How does a small helical protein grip a surface that is crowded with carboxylates yet also presents a tryptophan? The acids favor water or positive partners, the indole favors nonpolar cover, and much of the site lies in loops. That is the problem posed by this target, a KTSC domain-containing protein from unclassified Caudoviricetes.

Target sequence: MTTTENAPATTTELDELKAGLEDGHEVWSAGDEIELDSGNVYKCVSHKQVDSRRWVSIHYVIMESPTGRFYRYVEEQPLTEYQEASGIDVSTLREVFAKEKTIRVWVER

Starting minibinder, 78 residues: SEMEEMEIILKKILSKVENPEILEAMSIDEASEDLMIAYRLKFRLQHLDTDNQEFKKELKQMIITIRKFLKRHLKKNQ

Co-folded model of the target and the binder:
């Protein structure tokens, strides 16, 4: 009998989501879900443009795992329907954590 | 309507990709062309303002399915 040490949950989920994205799964916006062959469901919680280049927009996509962890990858989208198709860069996939930010706003009384 | 025209195109492509024998026989050129069509329809659908959100969701799922099968086919054969 061969016994293998279990990978940390984040490594297992990262590998699974990476494989799912490589297998052609995609999300378009927050609220979209990916159901993988394992039955695990990953939910898009953010799909936002973070940069723009001459022909493409750069999006950060945040996915929530079944265990409540969050993973981010980069997706390029063409700016017009006449550009080359953009793609998901699975090499950018990594676990991310929410961080609260306090900002000062200036208001009139 | 624009969404009905999209549906006709998408159902044609979907019928090909959901049939394993037809999909396996698709050339790289045919698959690439259909993927580009699906991308153009994705772009148009994402920018379409409509009060028929259920029909829009149906077309979205067709596009996602088509793109998934065609991307897999191209990856396998390139």
């Amino acid at each position: 009998m061969t016994t293998t040490e279990n990978a940390p949950a984040t490594t297992t989920e990262l590998d699974e989501l990476k494989a799912g994205l490589e297998d052609g799964h995609e999300v378009w916006s927050a609220g979209d879900e990916i159901e993988l062959d394992s039955g695990n469901v990953y939910k898009c919680v953010s799909h936002k443009q973070v940069d723009s280049r001459r022909w493409v927009s750069i999006h950060y996509v945040i996915m929530e795992s079944p265990t409540g962890r969050f993973y981010r990858y980069v997706e390029e989208q063409p700016l017009t329907e006449y550009q080359e198709a953009s793609g998901i860069d699975v090499s950018t996939l990594r676990e991310v954590f929410a961080k609260e930010k306090t900002i000062r706003v200036w208001v009139e009384r | 309507s624009e969404m009905e025209e999209m549906e006709i195109i998408l159902k044609k492509i979907l019928s090909k990709v959901e049939n394993p024998e037809i999909l396996e026989a698709m050339s790289i050129d045919e698959a690439s062309e259909d993927l580009m069509i699906a991308y153009r329809l994705k772009f148009r659908l994402q920018h379409l303002d409509t009060d028929n959100q259920e029909f829009k969701k149906e077309l979205k799922q067709m596009i996602i399915t088509i793109r998934k099968f065609l991307k897999r086919h191209l990856k396998k054969n390139q």

All structures and binding outcomes here are computed, with no experiment behind them. The binder initially meets the site with helices 3 and 4. Each candidate is made from the incumbent, the best design so far, and substitutions always refer to binder residues.

## Candidate 1

K42→Y/R44→N/K68→T replaces three basic residues. On helix 3, K42 pairs with target E26 and leans on W28, while R44 pairs with target E81; on helix 4, K68 lies against target G24 and H25. The predicted effect is strongly unfavorable for binding. No reliable pose emerges, but losing three positive charges beside so many acids is a plausible cause.

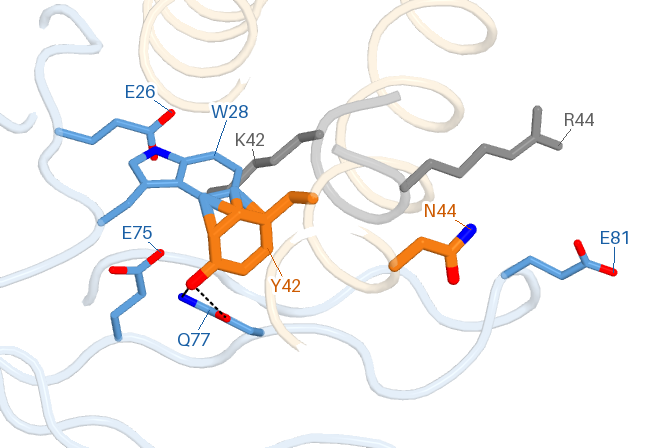
K42→Y and R44→N near target E26, W28 and E81, with old side chains gray, new ones orange and target residues blue. Each close-up shows one of several predicted models, with close polar atoms joined by dashes; the text goes by what most predictions agree on, which may be fewer bonds.

## Candidate 2

K60→R/K68→H changes two helix 4 lysines, the first touching target W28 and pairing with D32, the second touching target G24 and H25. These substitutions are predicted to impair binding severely. The complex cannot be modelled with confidence. Arginine keeps the charge, so either its shape or the shorter, mostly neutral histidine may be responsible.

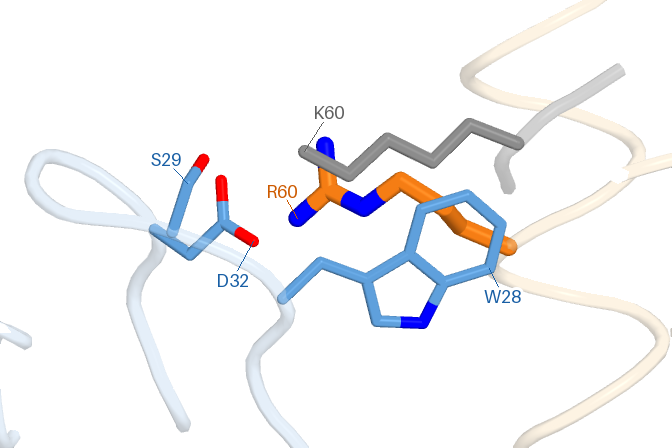
K60→R, laid onto the earlier pose, beside target W28, S29 and D32.

## Candidate 3

K42→N/I63→L alters two residues that flank target W28, the lysine also bridging to target E26. Carrying both, the binder is expected to bind less well than the incumbent. The pose shifts, N42 offers E26 only a hydrogen bond, and L63 finds no lasting partner. Giving up an ion pair and some tryptophan packing probably outweighs the contacts gained elsewhere.

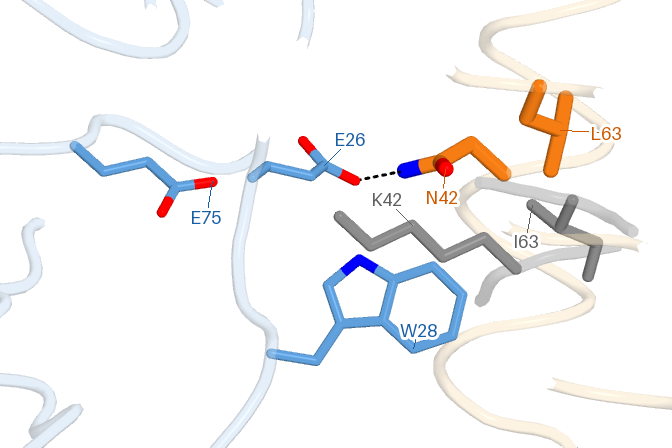
K42→N and I63→L with target E26, W28 and E75.

## Candidate 4

In Y39→R/R44→H/K60→I, the outgoing helix 3 tyrosine rests on target P78 and E81, while R44 and K60 pair with target E81 and D32, respectively. The modelled effect on binding is unfavorable. R39 reaches the target backbone at E81 and Q83, H44 hydrogen-bonds to E81, and I60 still covers target W28. These contacts apparently cannot replace the lost salt bridges.

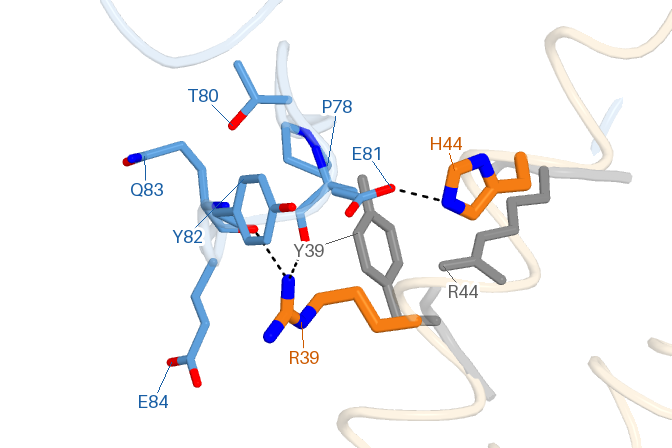
Y39→R and R44→H beside target P78, E81, Q83 and E84.

## Candidate 5

Q46→M/K60→Q/K71→L changes a helix 3 glutamine lying on target W28 and two helix 4 lysines paired with target D32 and E26. Introducing them weakens predicted binding. M46 and Q60 stay on the tryptophan, but the D32 pairing becomes a hydrogen bond and L71 disengages. Lost charge is again a likely explanation.

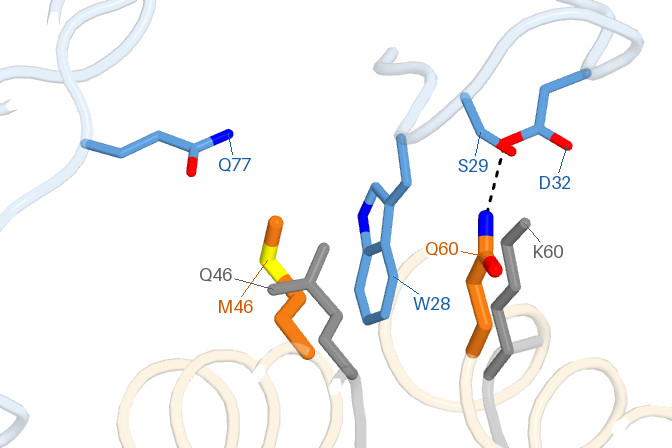
K60→Q and Q46→M around target W28 and D32.

## Candidate 6

Q46→L/I64→V changes that same glutamine and a helix 4 isoleucine that sits on target E26 and W28. With this pair, the binder is greatly improved in predicted binding and becomes the incumbent.

L46 keeps the tryptophan contact, while the pose shifts and V64 settles on target G24 and H25. Binder Y39 picks up target E84, A85 and S86, and binder R67 gives up its bridge to target E26. Leucine plausibly suits the indole better than a polar amide, and the smaller valine may let helix 4 fit against the glycine-containing loop. Neither substitution is tested alone.

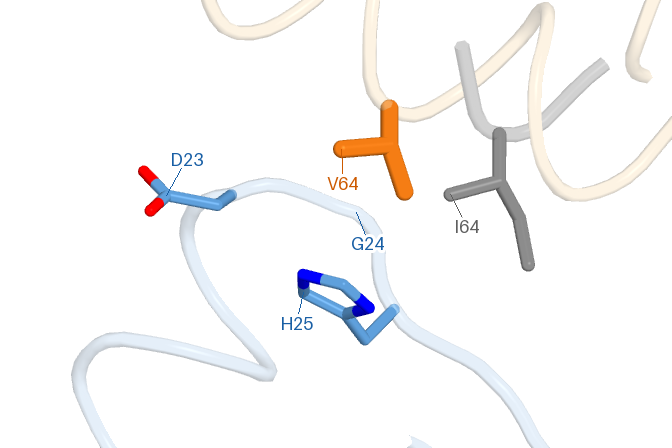
I64→V near target D23, G24 and H25, with the old binder laid onto the new pose.

## Candidate 7

R67→T/F69→Y falls on helix 4. R67 now hydrogen-bonds to the backbone of target E22 and lies across D23 and G24; F69 has no regular target partner. The computed effect is highly unfavorable for binding. T67 hydrogen-bonds to target E26 in a shifted pose, and binder F43 leaves target P78, suggesting that the movement disturbs helix 3 packing.

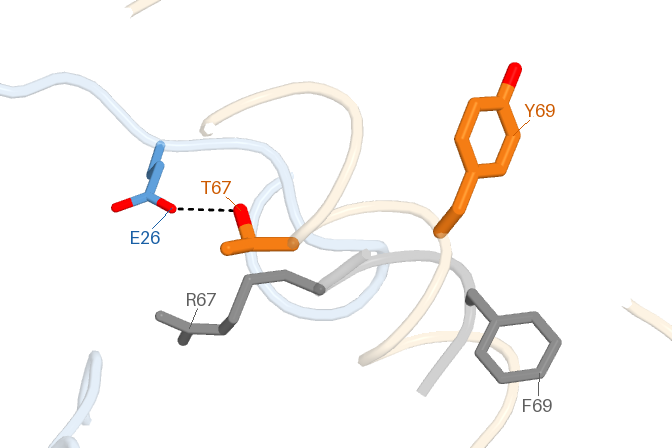
R67→T and F69→Y with target E26, the old binder superposed on the new pose.

## Candidate 8

D34→A/Q61→R changes residues on helices 3 and 4 that make no persistent target contact. In this binder, the pair is predicted to impair binding. Neither new side chain engages the target, so the contacts leave the result unexplained. Extra net positive charge is apparently not enough.

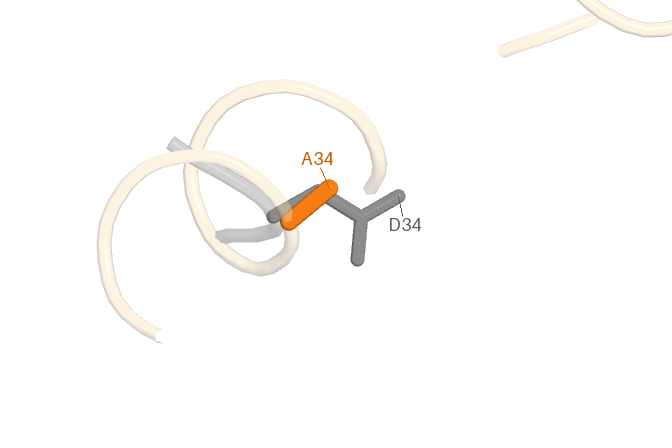
D34→A, with no target residue near enough to draw.

## Candidate 9

K11→N/M36→A/R67→T replaces a helix 1 lysine outside the interface, a helix 3 methionine on target E84, and the arginine spanning target E22 to G24. So altered, the binder is expected to bind far less well than the incumbent. N11 and A36 have no stable partners, and T67 again finds target E26 as the pose moves. That rearrangement, which pulls binder Y39 off target E84 and S86, may be the cost.

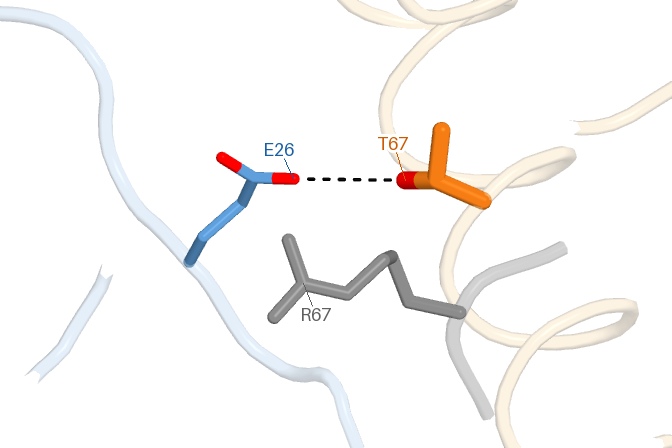
R67→T beside target E26, with the old binder laid onto the new pose.

## Candidate 10

R40→Y/F43→W changes helix 3, where R40 only grazes target E81 and E84 but F43 lies along the target loop from P78 to E81. The predicted effect is sharply unfavorable. No dependable pose is found. Tryptophan may be too bulky for the phenylalanine's place, although the lost arginine could also matter.

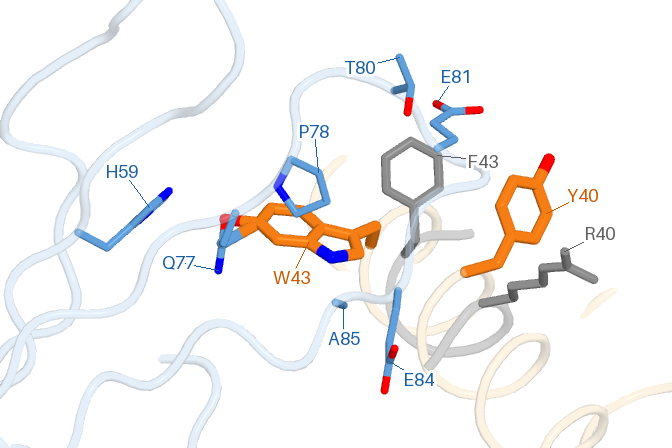
F43→W and R40→Y near target P78, T80, E81 and E84.

## Candidate 11

Y39→L/R44→K/L46→F alters three helix 3 contacts, respectively with target E84 to S86, E81 and W28. Together the substitutions badly impair modelled binding. The binder's placement is uncertain, so crowding at W28 and loss of the tyrosine's broad surface remain guesses.

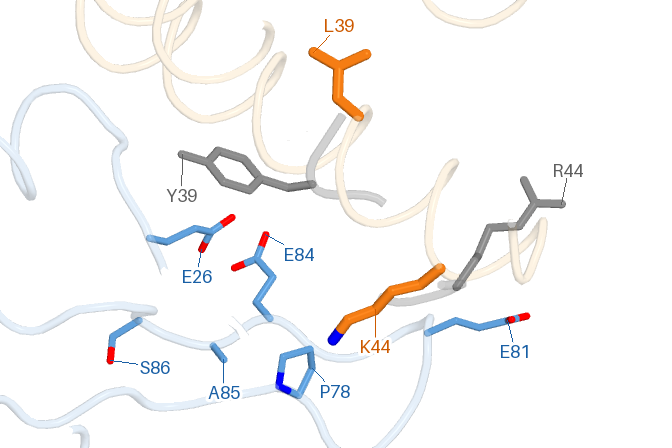
Y39→L and R44→K with target E81, E84, A85 and S86.

## Candidate 12

M36→N/K68→Y replaces the methionine on target E84 and a lysine that now rests on target D23 and pairs with D37. Carrying these, the binder falls far below the incumbent in predicted binding. N36 still touches E84, but Y68 holds nothing consistently, which points toward the missing lysine interactions.

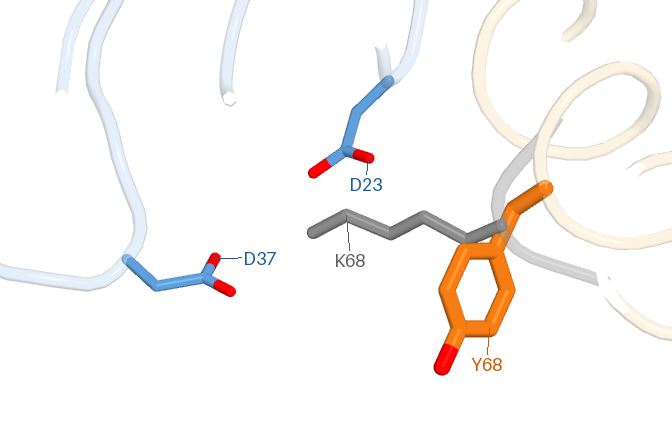
K68→Y with target D23 and D37.

## Candidate 13

M36→R/R40→L/V64→Y changes the methionine on target E84, the arginine skimming target E81 and E84, and the valine on target G24 and H25. The expected effect on binding is strongly unfavorable. There is no trustworthy pose to inspect, though a tyrosine ring could well overfill the valine's space against the loop.

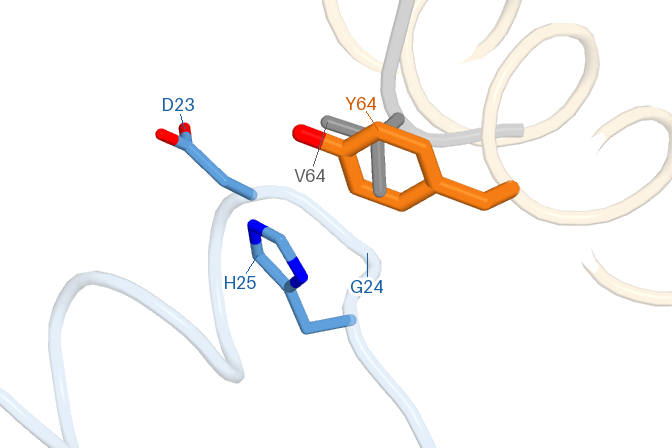
V64→Y beside target D23, G24 and H25.

## Candidate 14

R40→K/F43→Y/V64→I makes three conservative changes, to the arginine near target E81 and E84, the ring on target P78 to E81, and the valine on target G24 and H25. Their introduction greatly weakens predicted binding.

K40 brushes target E81, Y43 hydrogen-bonds to the backbone of target L79, and I64 returns to target E26 and W28. Other contacts of the starting design reappear too. One extra methyl group at position 64 may therefore favor the earlier arrangement, though the new hydroxyl could contribute.

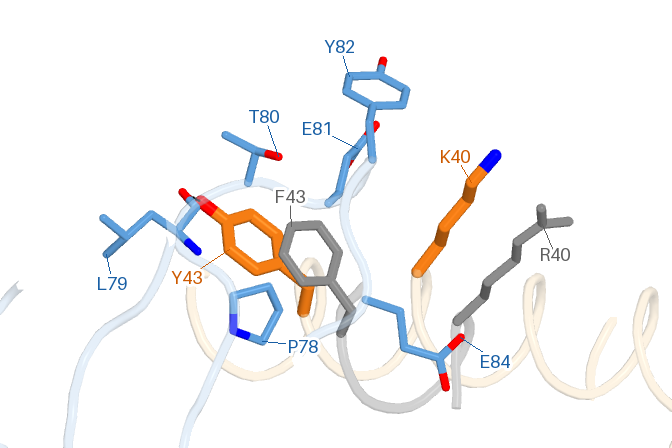
F43→Y and R40→K along target P78, L79, T80 and E81.

## Candidate 15

K60→Q/K68→Y removes the lysines paired with target D32 and D37, which also touch target W28 and D23. Relative to the incumbent, this binder is heavily impaired in computed binding. Q60 remains on W28 and Y68 scarcely reaches D23. Both ion pairs are gone, suggesting that packing alone is insufficient here.

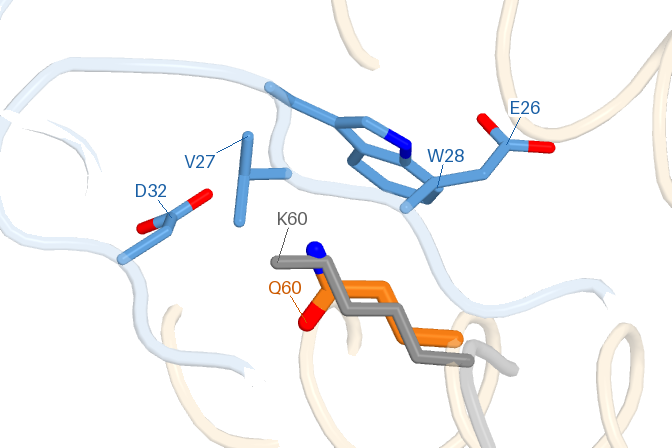
K60→Q near target E26, V27, W28 and D32.

## Candidate 16

L45→Y/D49→G/R67→T changes a helix 3 leucine on target W28, a loop aspartate with no lasting target contact, and the arginine along target E22 to G24. The predicted effect is favorable for binding, and all three substitutions pass into the new incumbent.

Y45 lies on W28, and T67 stays against target D23 and G24, unlike in candidates 7 and 9. Binder Y39 leaves target E84 to S86 and hydrogen-bonds to target E26. An aromatic ring may cover the indole better, while glycine removes a negative charge and could relax the loop. Threonine also appears in two losing candidates, so its value may depend on its companions.

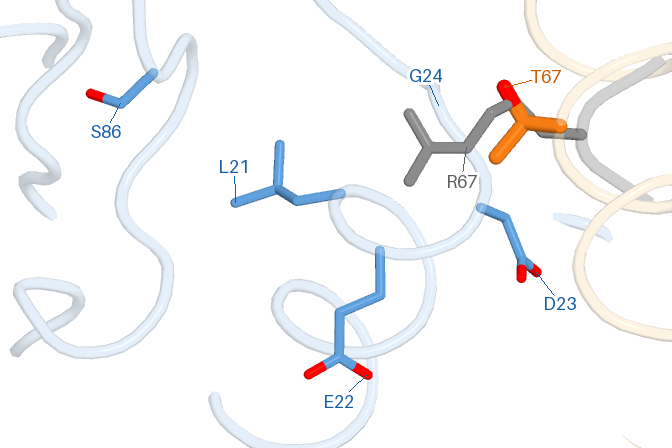
R67→T beside target E22, D23 and G24.

## Candidate 17

Y39→W/V64→I enlarges both the tyrosine now bonded to target E26 and the valine on target G24 and H25. Introduced together, they are predicted to damage binding severely. No convincing pose results. Loss of the hydroxyl could matter, and the outcome also fits a preference for the smaller residue at position 64.

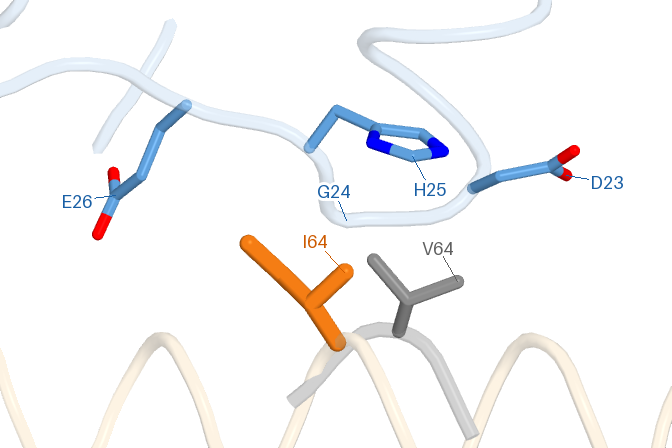
V64→I with target D23, G24, H25 and E26.

## Candidate 18

T67→Y/K71→R replaces the threonine on target D23 and G24 and the lysine paired with D23. With these, the binder is expected to be much weaker than the incumbent. Y67 keeps the same partners and R71 bridges to both target E22 and D23. However, binder Y39 loses target E26, and binder R40 loses target E81 and Y82. Gains on helix 4 seem to come at the expense of helix 3.

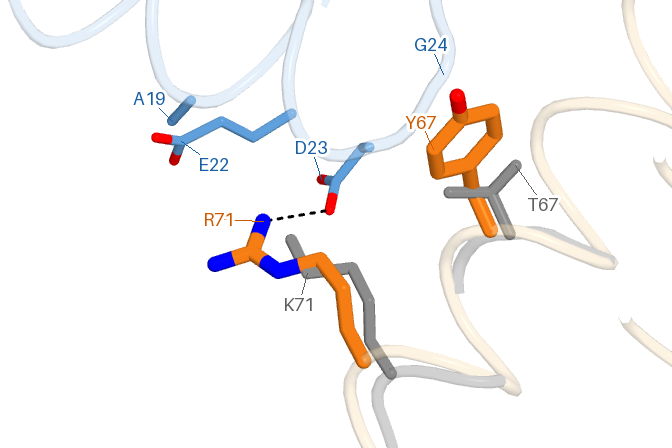
T67→Y and K71→R near target E22, D23 and G24.

## Candidate 19

L46→F/K56→R/L59→Q changes three residues surrounding target W28, with K56 on helix 4 also pairing with target D32. The modelled effect is very unfavorable for binding. The pose is unresolved, but two larger side chains and a newly polar one could plausibly spoil the fit around the indole.

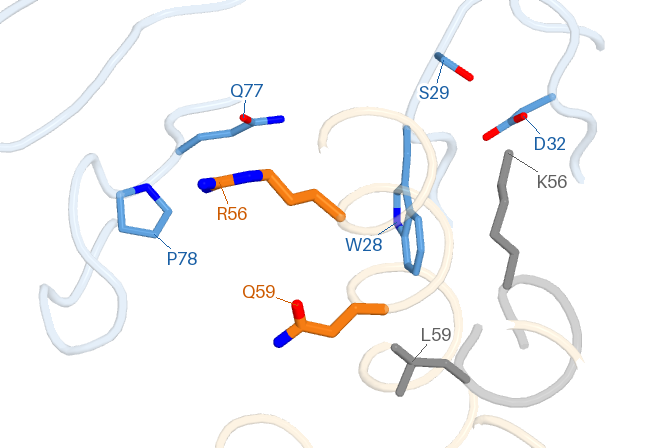
K56→R and L59→Q, laid onto the earlier pose, around target W28, S29 and D32.

## The overall best design

Candidate 16 is the best design, carrying L45→Y/Q46→L/D49→G/I64→V/R67→T. Its predicted binding is far better than the starting design's, and its interface is modelled with confidence.

Final sequence: SEMEEMEIILKKILSKVENPEILEAMSIDEASEDLMIAYRLKFRYLHLGTDNQEFKKELKQMIVTITKFLKRHLKKNQ

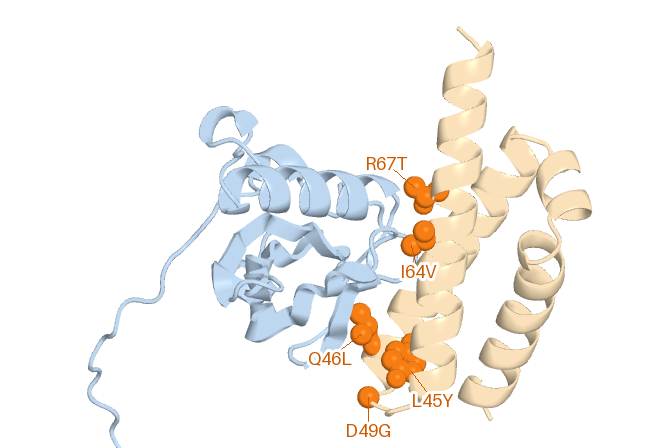
The whole final complex, with the target pale blue, the binder pale orange and side chains that differ from the start as orange spheres.

## What this target wants

The predictions favor a nonpolar enclosure for target W28, built from binder Y45, L46 and L59 and the stems of K42, K56 and K60. They also favor precisely placed positive charges: binder K42 against target E26 and E75, K56 and K60 against target D32, K68 against target D37, and K71 against target D23.

On helix 3, the preferred arrangement lays F43 along target P78 to E81, with R40 and R44 at that loop's glutamate and Y39 hydrogen-bonding to target E26. On helix 4, I63 and the compact V64 and T67 fit against target D23 to H25.

Because substitutions always come in groups, these individual preferences are inferences. The predictions argue against neutralizing the paired lysines, enlarging the final residues at positions 43, 46 or 64, or adding contacts on one helix that cost the other its hold.